# Mutating a minibinder against a low molecular weight phosphatase

A tryptophan stands out at the binding site of this target, a low molecular weight phosphatase family protein from Ruficoccus. All structures and binding effects here are computed, so experiments might show otherwise.

Target sequence: MSERYILFVCTGNYYRSRFAEAVFNHGAQAEGLPWRAFSRGLFPGWVEDNSDLSPHTRAALATRGIPLHHTGSKRTQLTREDMERAAHTIVLKKTEHHPMMRKAFPELADQVEYWEVHDIDFADPAEALPEIEQLVQNLIEQLKRNPEGNFLRTGPSKA

Starting binder: MRSRKEIWEEKNEVLVKIMDVAEENGYPFKDVLNEKVVEKYAKKNPELKKLLKRFHELKEELRQ

In silico complex, binder last:
Amino acid sequence: MSERYILFVCTGNYYRSRFAEAVFNHGAQAEGLPWRAFSRGLFPGWVEDNSDLSPHTRAALATRGIPLHHTGSKRTQLTREDMERAAHTIVLKKTEHHPMMRKAFPELADQVEYWEVHDIDFADPAEALPEIEQLVQNLIEQLKRNPEGNFLRTGPSKA
Amino acid sequence: MRSRKEIWEEKNEVLVKIMDVAEENGYPFKDVLNEKVVEKYAKKNPELKKLLKRFHELKEELRQ
């Protein structure tokens, strides 16, 4: 019984990474995979909202019947130790997060996987969360085929 | 005229510039993670003060 961890990262650990974490954990559990996820934010301390989870994420999870216990209770700061503990780190929007990663973790910034997910504050909210869900489902399907998770940090054909 | 996306993109760019200014002044990165600590530094650093003000202005625009 050796569970391995996917780490999802966004800026605030309030919305996108929390949704990805919950969808992954719920789906991975349903598939019996030895994989779990946790999530972190690059700047969670700069989010002034008093809630610990975006109403958009809460509503989207409820609509999908995904219990909230699949994500953490509060916004949590990304550390180097988190990325060392995770078997694979996925940072949700390269154009937003790569500059932040380069400043915060210069040795690791080009060693993690980047997705390019729209922020729902600026795009159609219906597209942003379904996009994250589809990407997470693709990851689950990949892990079903390769349960040991042979991640290459930047996957040579990922484009 | 500006879209919410453009405002949000500028806000994130300002945050990165805050990190740049903090690095230039030798402030520990752990302190940049805490906005209250950055506010203290900003009292002695006009560039940082201007960036912090801009960051809050952009946040306020997004709430509209």

The 64-residue helical binder surrounds that tryptophan, Trp46, with its own Leu15, Ile18, Glu35, Val38, Leu52 and Phe55. Each design is compared with the current lead, initially this starting binder, and only improvements are carried forward.

1. What does W8Y do, given that Trp8 in the binder's first helix rests against target Arg16, Glu96 and Phe122? It is predicted to be helpful and becomes the current lead. Tyr8 hydrogen-bonds to Arg16 and Glu96, though the benefit may simply be that this charged patch prefers something smaller and more polar than an indole.

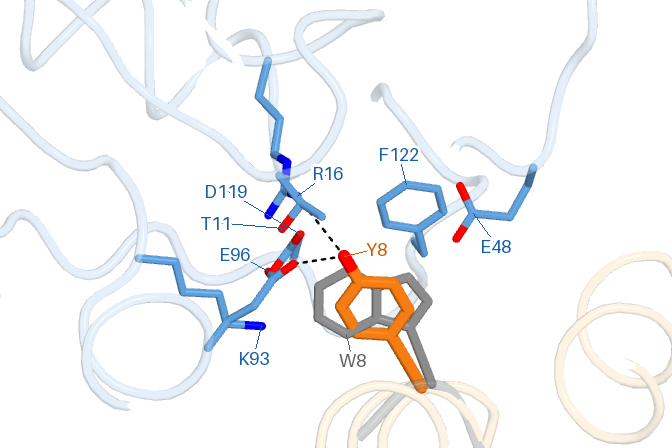
W8Y near target Arg16, Glu96 and Phe122, with the old side chain gray, the new one orange and target residues blue. Here and below, any dashes link polar atoms that lie close in one sampled model; some don't hold up in repeat predictions, and the text doesn't count them.

2. Binder Tyr8 bonds to target Arg16 and Glu96, so how does Y8N fare? The mutation is predicted to be harmless, and without a gain Tyr8 stays. Asn8 touches target Ile120 instead, which suggests that those hydrogen bonds are dispensable.

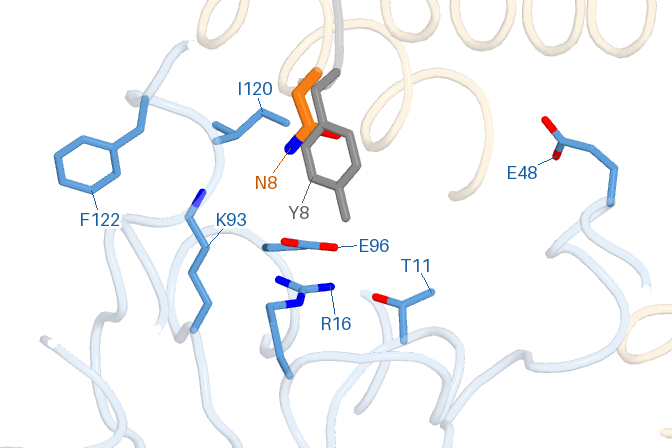
Y8N with target Arg16, Glu96 and Ile120.

3. What about K59R, where the lysine in the binder's fourth helix lies against target Glu48? This is predicted to be helpful and is kept. Arg59 holds that contact and hydrogen-bonds to the backbone of target Trp46, which its long side chain and guanidinium group probably reach more readily.

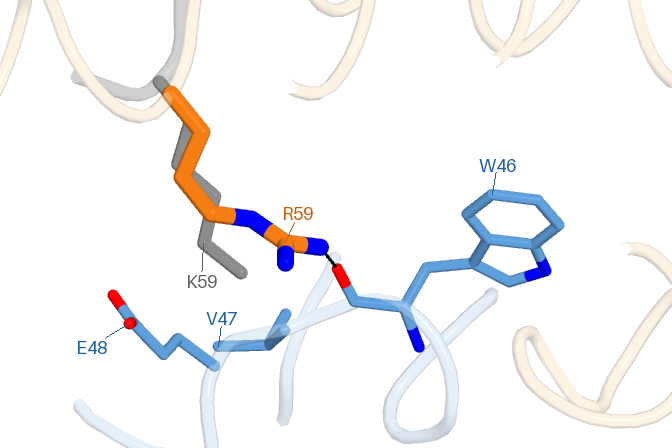
K59R beside target Trp46, Val47 and Glu48.

4. Met19, in the binder's first helix, contacts target Phe43, Trp46 and Lys103. What follows from M19Q? It is predicted to be very harmful and is dropped. Gln19 keeps Phe43 and Lys103 but loses Trp46, while binder Val16 gains target Pro99. In this setting, the amide probably sits among nonpolar groups without a compensating hydrogen bond.

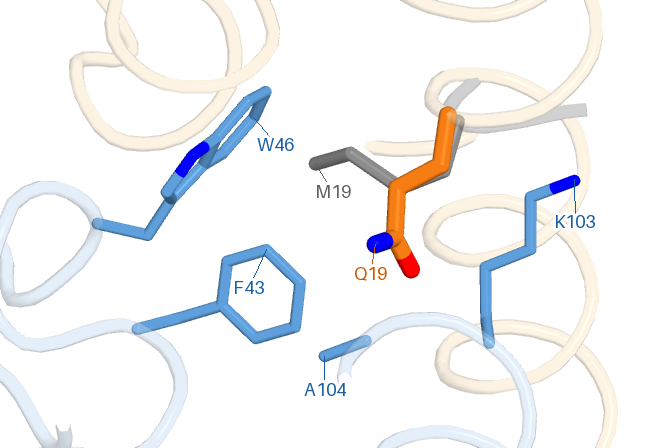
M19Q among target Phe43, Trp46 and Lys103.

5. How does R59H compare, when binder Arg59 touches target Glu48 and bonds to the Trp46 backbone? Histidine is predicted to be harmful, so arginine remains. His59 hydrogen-bonds to Glu48 but seems too short to reach Trp46. Binder Arg63 also loses its salt bridge to Glu48, and binder Met19 its contact with Trp46.

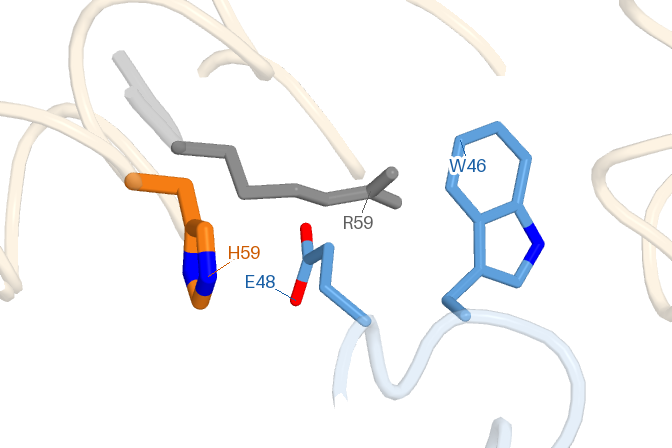
R59H with target Trp46 and Glu48.

6. Binder Arg4 grazes target Asp121, Phe122 and Ala123, binder Asp20 pairs with target Lys103, and binder Glu35 meets target Gly45 and Trp46. What does R4K/D20Q/E35R do? The set is predicted to be harmful and is discarded. Lys4 rests on Phe122 and Ala123, Gln20 touches Lys103 without a salt bridge, and Arg35 keeps Trp46 but loses the backbone bond to Gly45. Binder Arg59 also loses its bond to Trp46. These lost polar links may explain the cost, but no single mutation can be blamed.

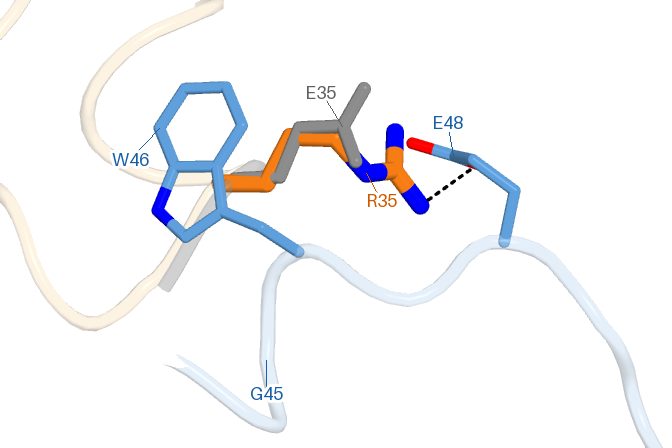
E35R near target Gly45, Trp46 and Glu48.

7. In the binder's second helix, Lys30 has no steady partner and Leu33 touches target Phe43 and Gln77. What happens with M19Q/K30S/L33A, which also replaces the methionine beside Phe43? Together they are predicted to be harmless, leaving the current lead in place. Ser30 brushes Gln77, Ala33 forms a backbone bond with target Gly45, and Gln19 bonds to the backbone of target Met100. The smaller residues may let the binder settle where its glutamine finds a partner.

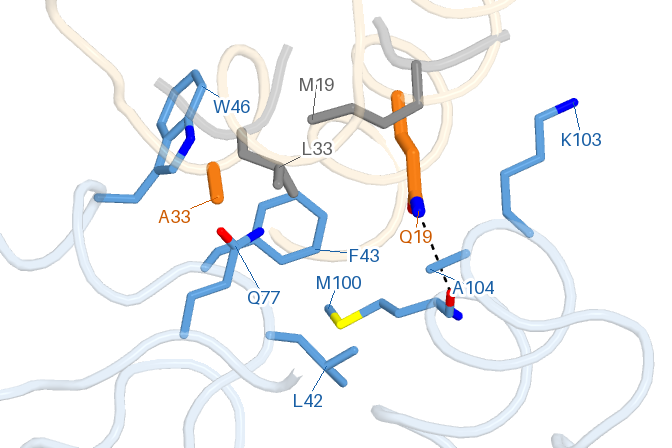
L33A and M19Q with target Phe43, Gln77, Met100 and Lys103.

8. Asn34, in a binder loop, only skims target Gly45 and Trp46. What is the effect of N34D? It is predicted to be harmless and is not adopted. Asp34 is equally peripheral, so its charge probably stays in water.

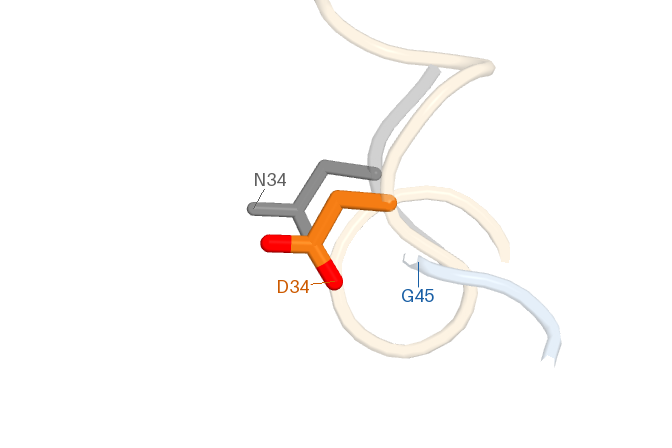
N34D beside target Gly45.

9. Along the binder's first helix, Asn12 touches target Met100, Leu15 touches target Phe43 and Trp46, and Ile18 also meets Trp46. How does N12F/L15I/I18V turn out? This design is predicted to be very harmful and is set aside. All three positions keep their partners and Phe12 adds target Glu96, but binder Tyr8 loses Glu96 and binder Met19 loses Trp46. Crowding by the new ring or a poorer fit around Trp46 could be responsible.

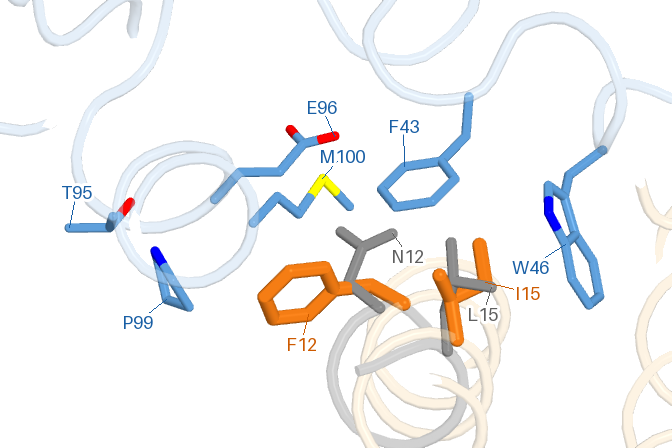
N12F and L15I with target Phe43, Trp46, Glu96 and Met100.

10. What comes of F29M/K30S/L33A, where binder Phe29 lies on target Phe43 and Ala104, Lys30 is free, and Leu33 meets target Phe43 and Gln77? The trio is predicted to be helpful and enters the current lead. Met29 makes only light contact, while the backbones of Ser30 and Ala33 bond to target Gln77 and Gly45, respectively. Binder Met19 trades target Trp46 for Met100 and Ala104. Less bulk probably lets the second helix seat better, though the credit belongs to the group.

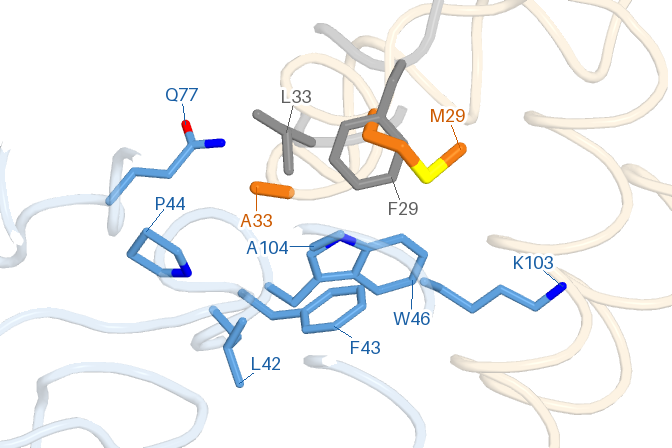
L33A and F29M near target Phe43, Gln77 and Ala104.

11. Phe55, in the binder's fourth helix, lies against target Trp46. Does F55Y change anything? The swap is predicted to be harmless, and Phe55 is retained. Tyr55 makes the same contact, so the hydroxyl apparently adds little.

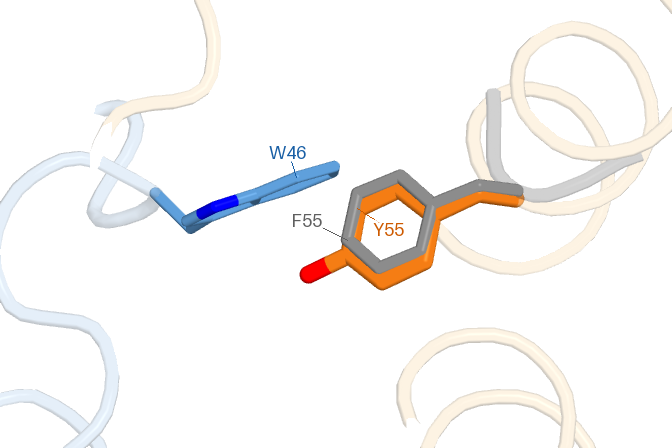
F55Y against target Trp46.

12. Binder Met29 grazes target Lys103 and Ala104, Ala33 meets target Gly45 and Gln77, and Val38 in the third helix touches target Trp46. What does M29F/A33L/V38L bring? It is predicted to be strongly harmful, and the current lead stands. Phe29 contacts Ala104 and Leu38 contacts Trp46, while the Leu33 backbone bonds to Trp46 in place of Gly45. The first helix loses contacts with target Pro99, Met100 and Ala104, suggesting that the combined bulk displaces it.

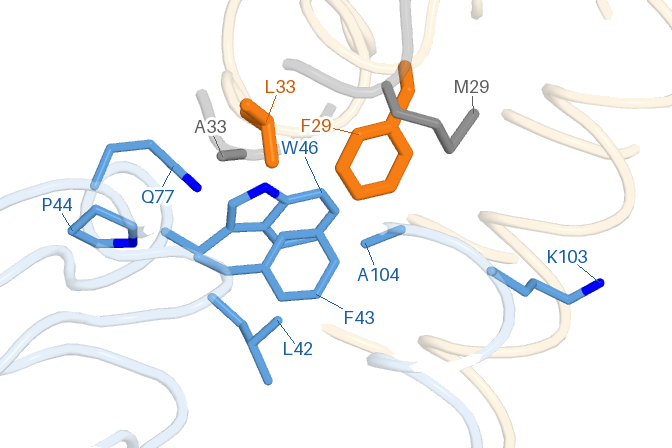
A33L and M29F with target Phe43, Trp46, Gln77 and Ala104.

13. How does N12V fare, with binder Asn12 lying against target Glu96 and Met100? Valine is predicted to be harmful and is not kept. It touches only Glu96, and a branched, nonpolar side chain probably suits that acidic neighbour less than an amide does.

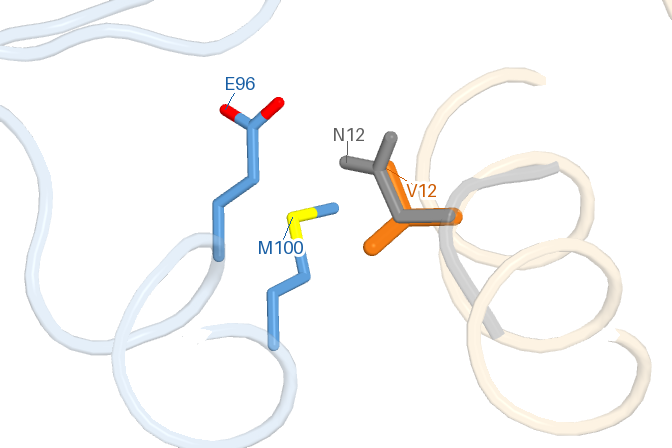
N12V beside target Glu96 and Met100.

14. Binder Met19 contacts target Phe43, Met100, Lys103 and Ala104, while binder Val32 and Glu35 hold target Phe43, Gly45 and Trp46 between them. What results from M19W/V32L/E35M? The combination is predicted to be very harmful and is rejected. No reliable bound arrangement emerges, so contacts cannot explain the result.

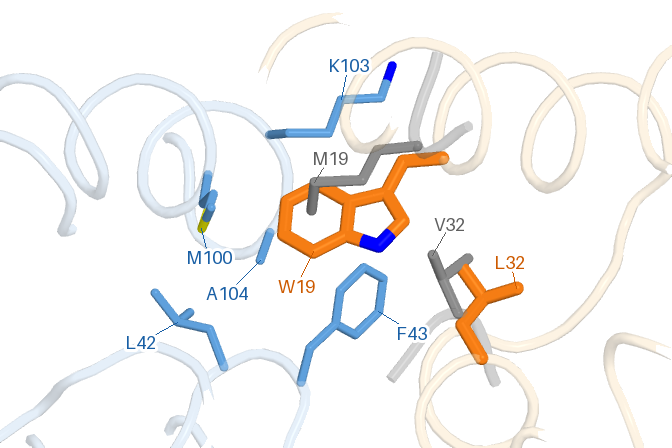
M19W and V32L with target Phe43, Met100 and Lys103.

15. What does M19Q do in the current lead, where binder Met19 sits among target Phe43, Met100, Lys103 and Ala104? Here it is predicted to be helpful, and it is carried forward. Gln19 touches Phe43 and Lys103 and hydrogen-bonds to the Met100 backbone. That bond is absent in design 4, so the remodelled second helix probably positions the amide where it can be satisfied.

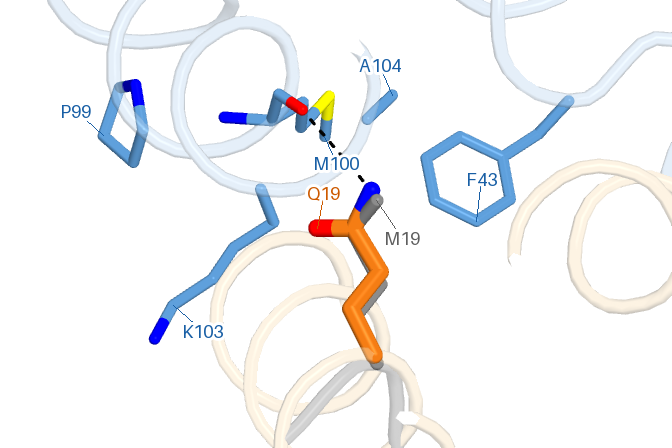
M19Q near target Phe43, Met100 and Lys103.

16. Binder Tyr8 now hydrogen-bonds to target Arg16, Glu96 and Asp121 and leans on Phe122. What happens with Y8R? The mutation is predicted to be harmless, and tyrosine stays. Arg8 merely brushes target Phe122 and Ala123, so the contacts do not explain the even result.

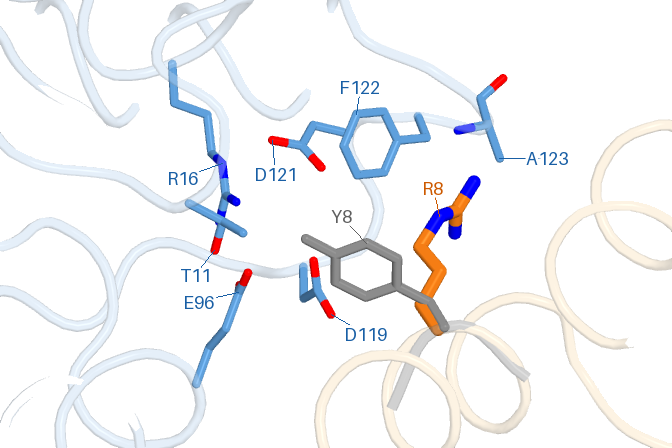
Y8R with target Arg16, Glu96, Phe122 and Ala123.

17. And Y8K, which replaces the same tyrosine among the same target residues? Lysine too is predicted to be harmless, and the current lead is unchanged. Lys8 makes no lasting contact with the target. Perhaps tyrosine's hydrogen bonds gain little over those the same groups would make with water.

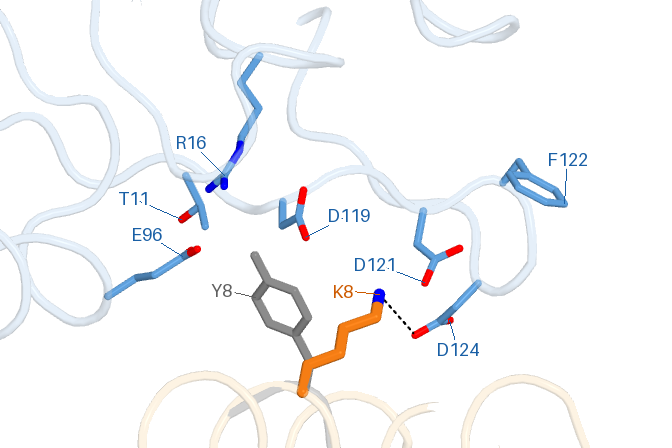
Y8K near target Arg16, Glu96 and Asp121.

18. Binder Ala33 touches target Gln77 and shares a backbone bond with target Gly45. How does A33W fare? It is predicted to be very harmful, so alanine is kept. Trp33 retains both contacts and its backbone also bonds to target Trp46, but binder Ser30 loses its bond to Gln77. The large ring probably disturbs the seating of the second helix.

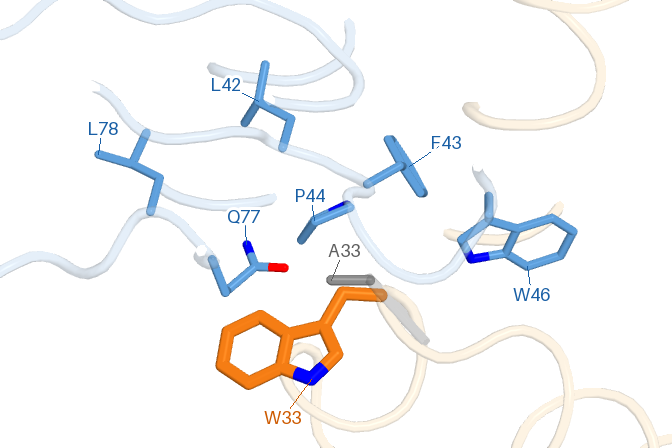
A33W among target Phe43, Trp46 and Gln77.

The best design overall is design 15, which carries W8Y/M19Q/F29M/K30S/L33A/K59R. Its interface is confidently modelled, and it is predicted to be far better than the starting binder.

Final sequence: MRSRKEIYEEKNEVLVKIQDVAEENGYPMSDVANEKVVEKYAKKNPELKKLLKRFHELREELRQ

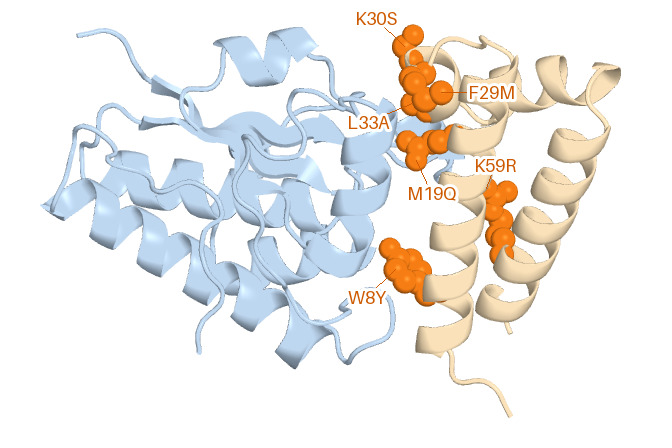
The whole final complex, with the target pale blue, the binder pale orange and side chains that differ from the start as orange spheres.

The predictions favor a binder that encloses target Trp46 with nonpolar side chains at positions 15, 18, 38, 52 and 55, the last being either phenylalanine or tyrosine. Beside this pocket, they favor arginine at 59 to reach the Trp46 backbone. They also favor a slim second helix with Met29, Ser30 and Ala33, whose backbone bonds to target Gln77 and Gly45.

On the binder's first helix, the favored design keeps a small amide at 12 and acids at 20 and 23 opposite target Lys103. Glutamine is preferred at 19, but only with the remodelled second helix. Position 8 is permissive: tyrosine improves on tryptophan, and asparagine, arginine and lysine do about as well as tyrosine. The predictions argue against tryptophan at 33, valine at 12, histidine at 59, and adding bulk at several positions around target Phe43 and Trp46 at once.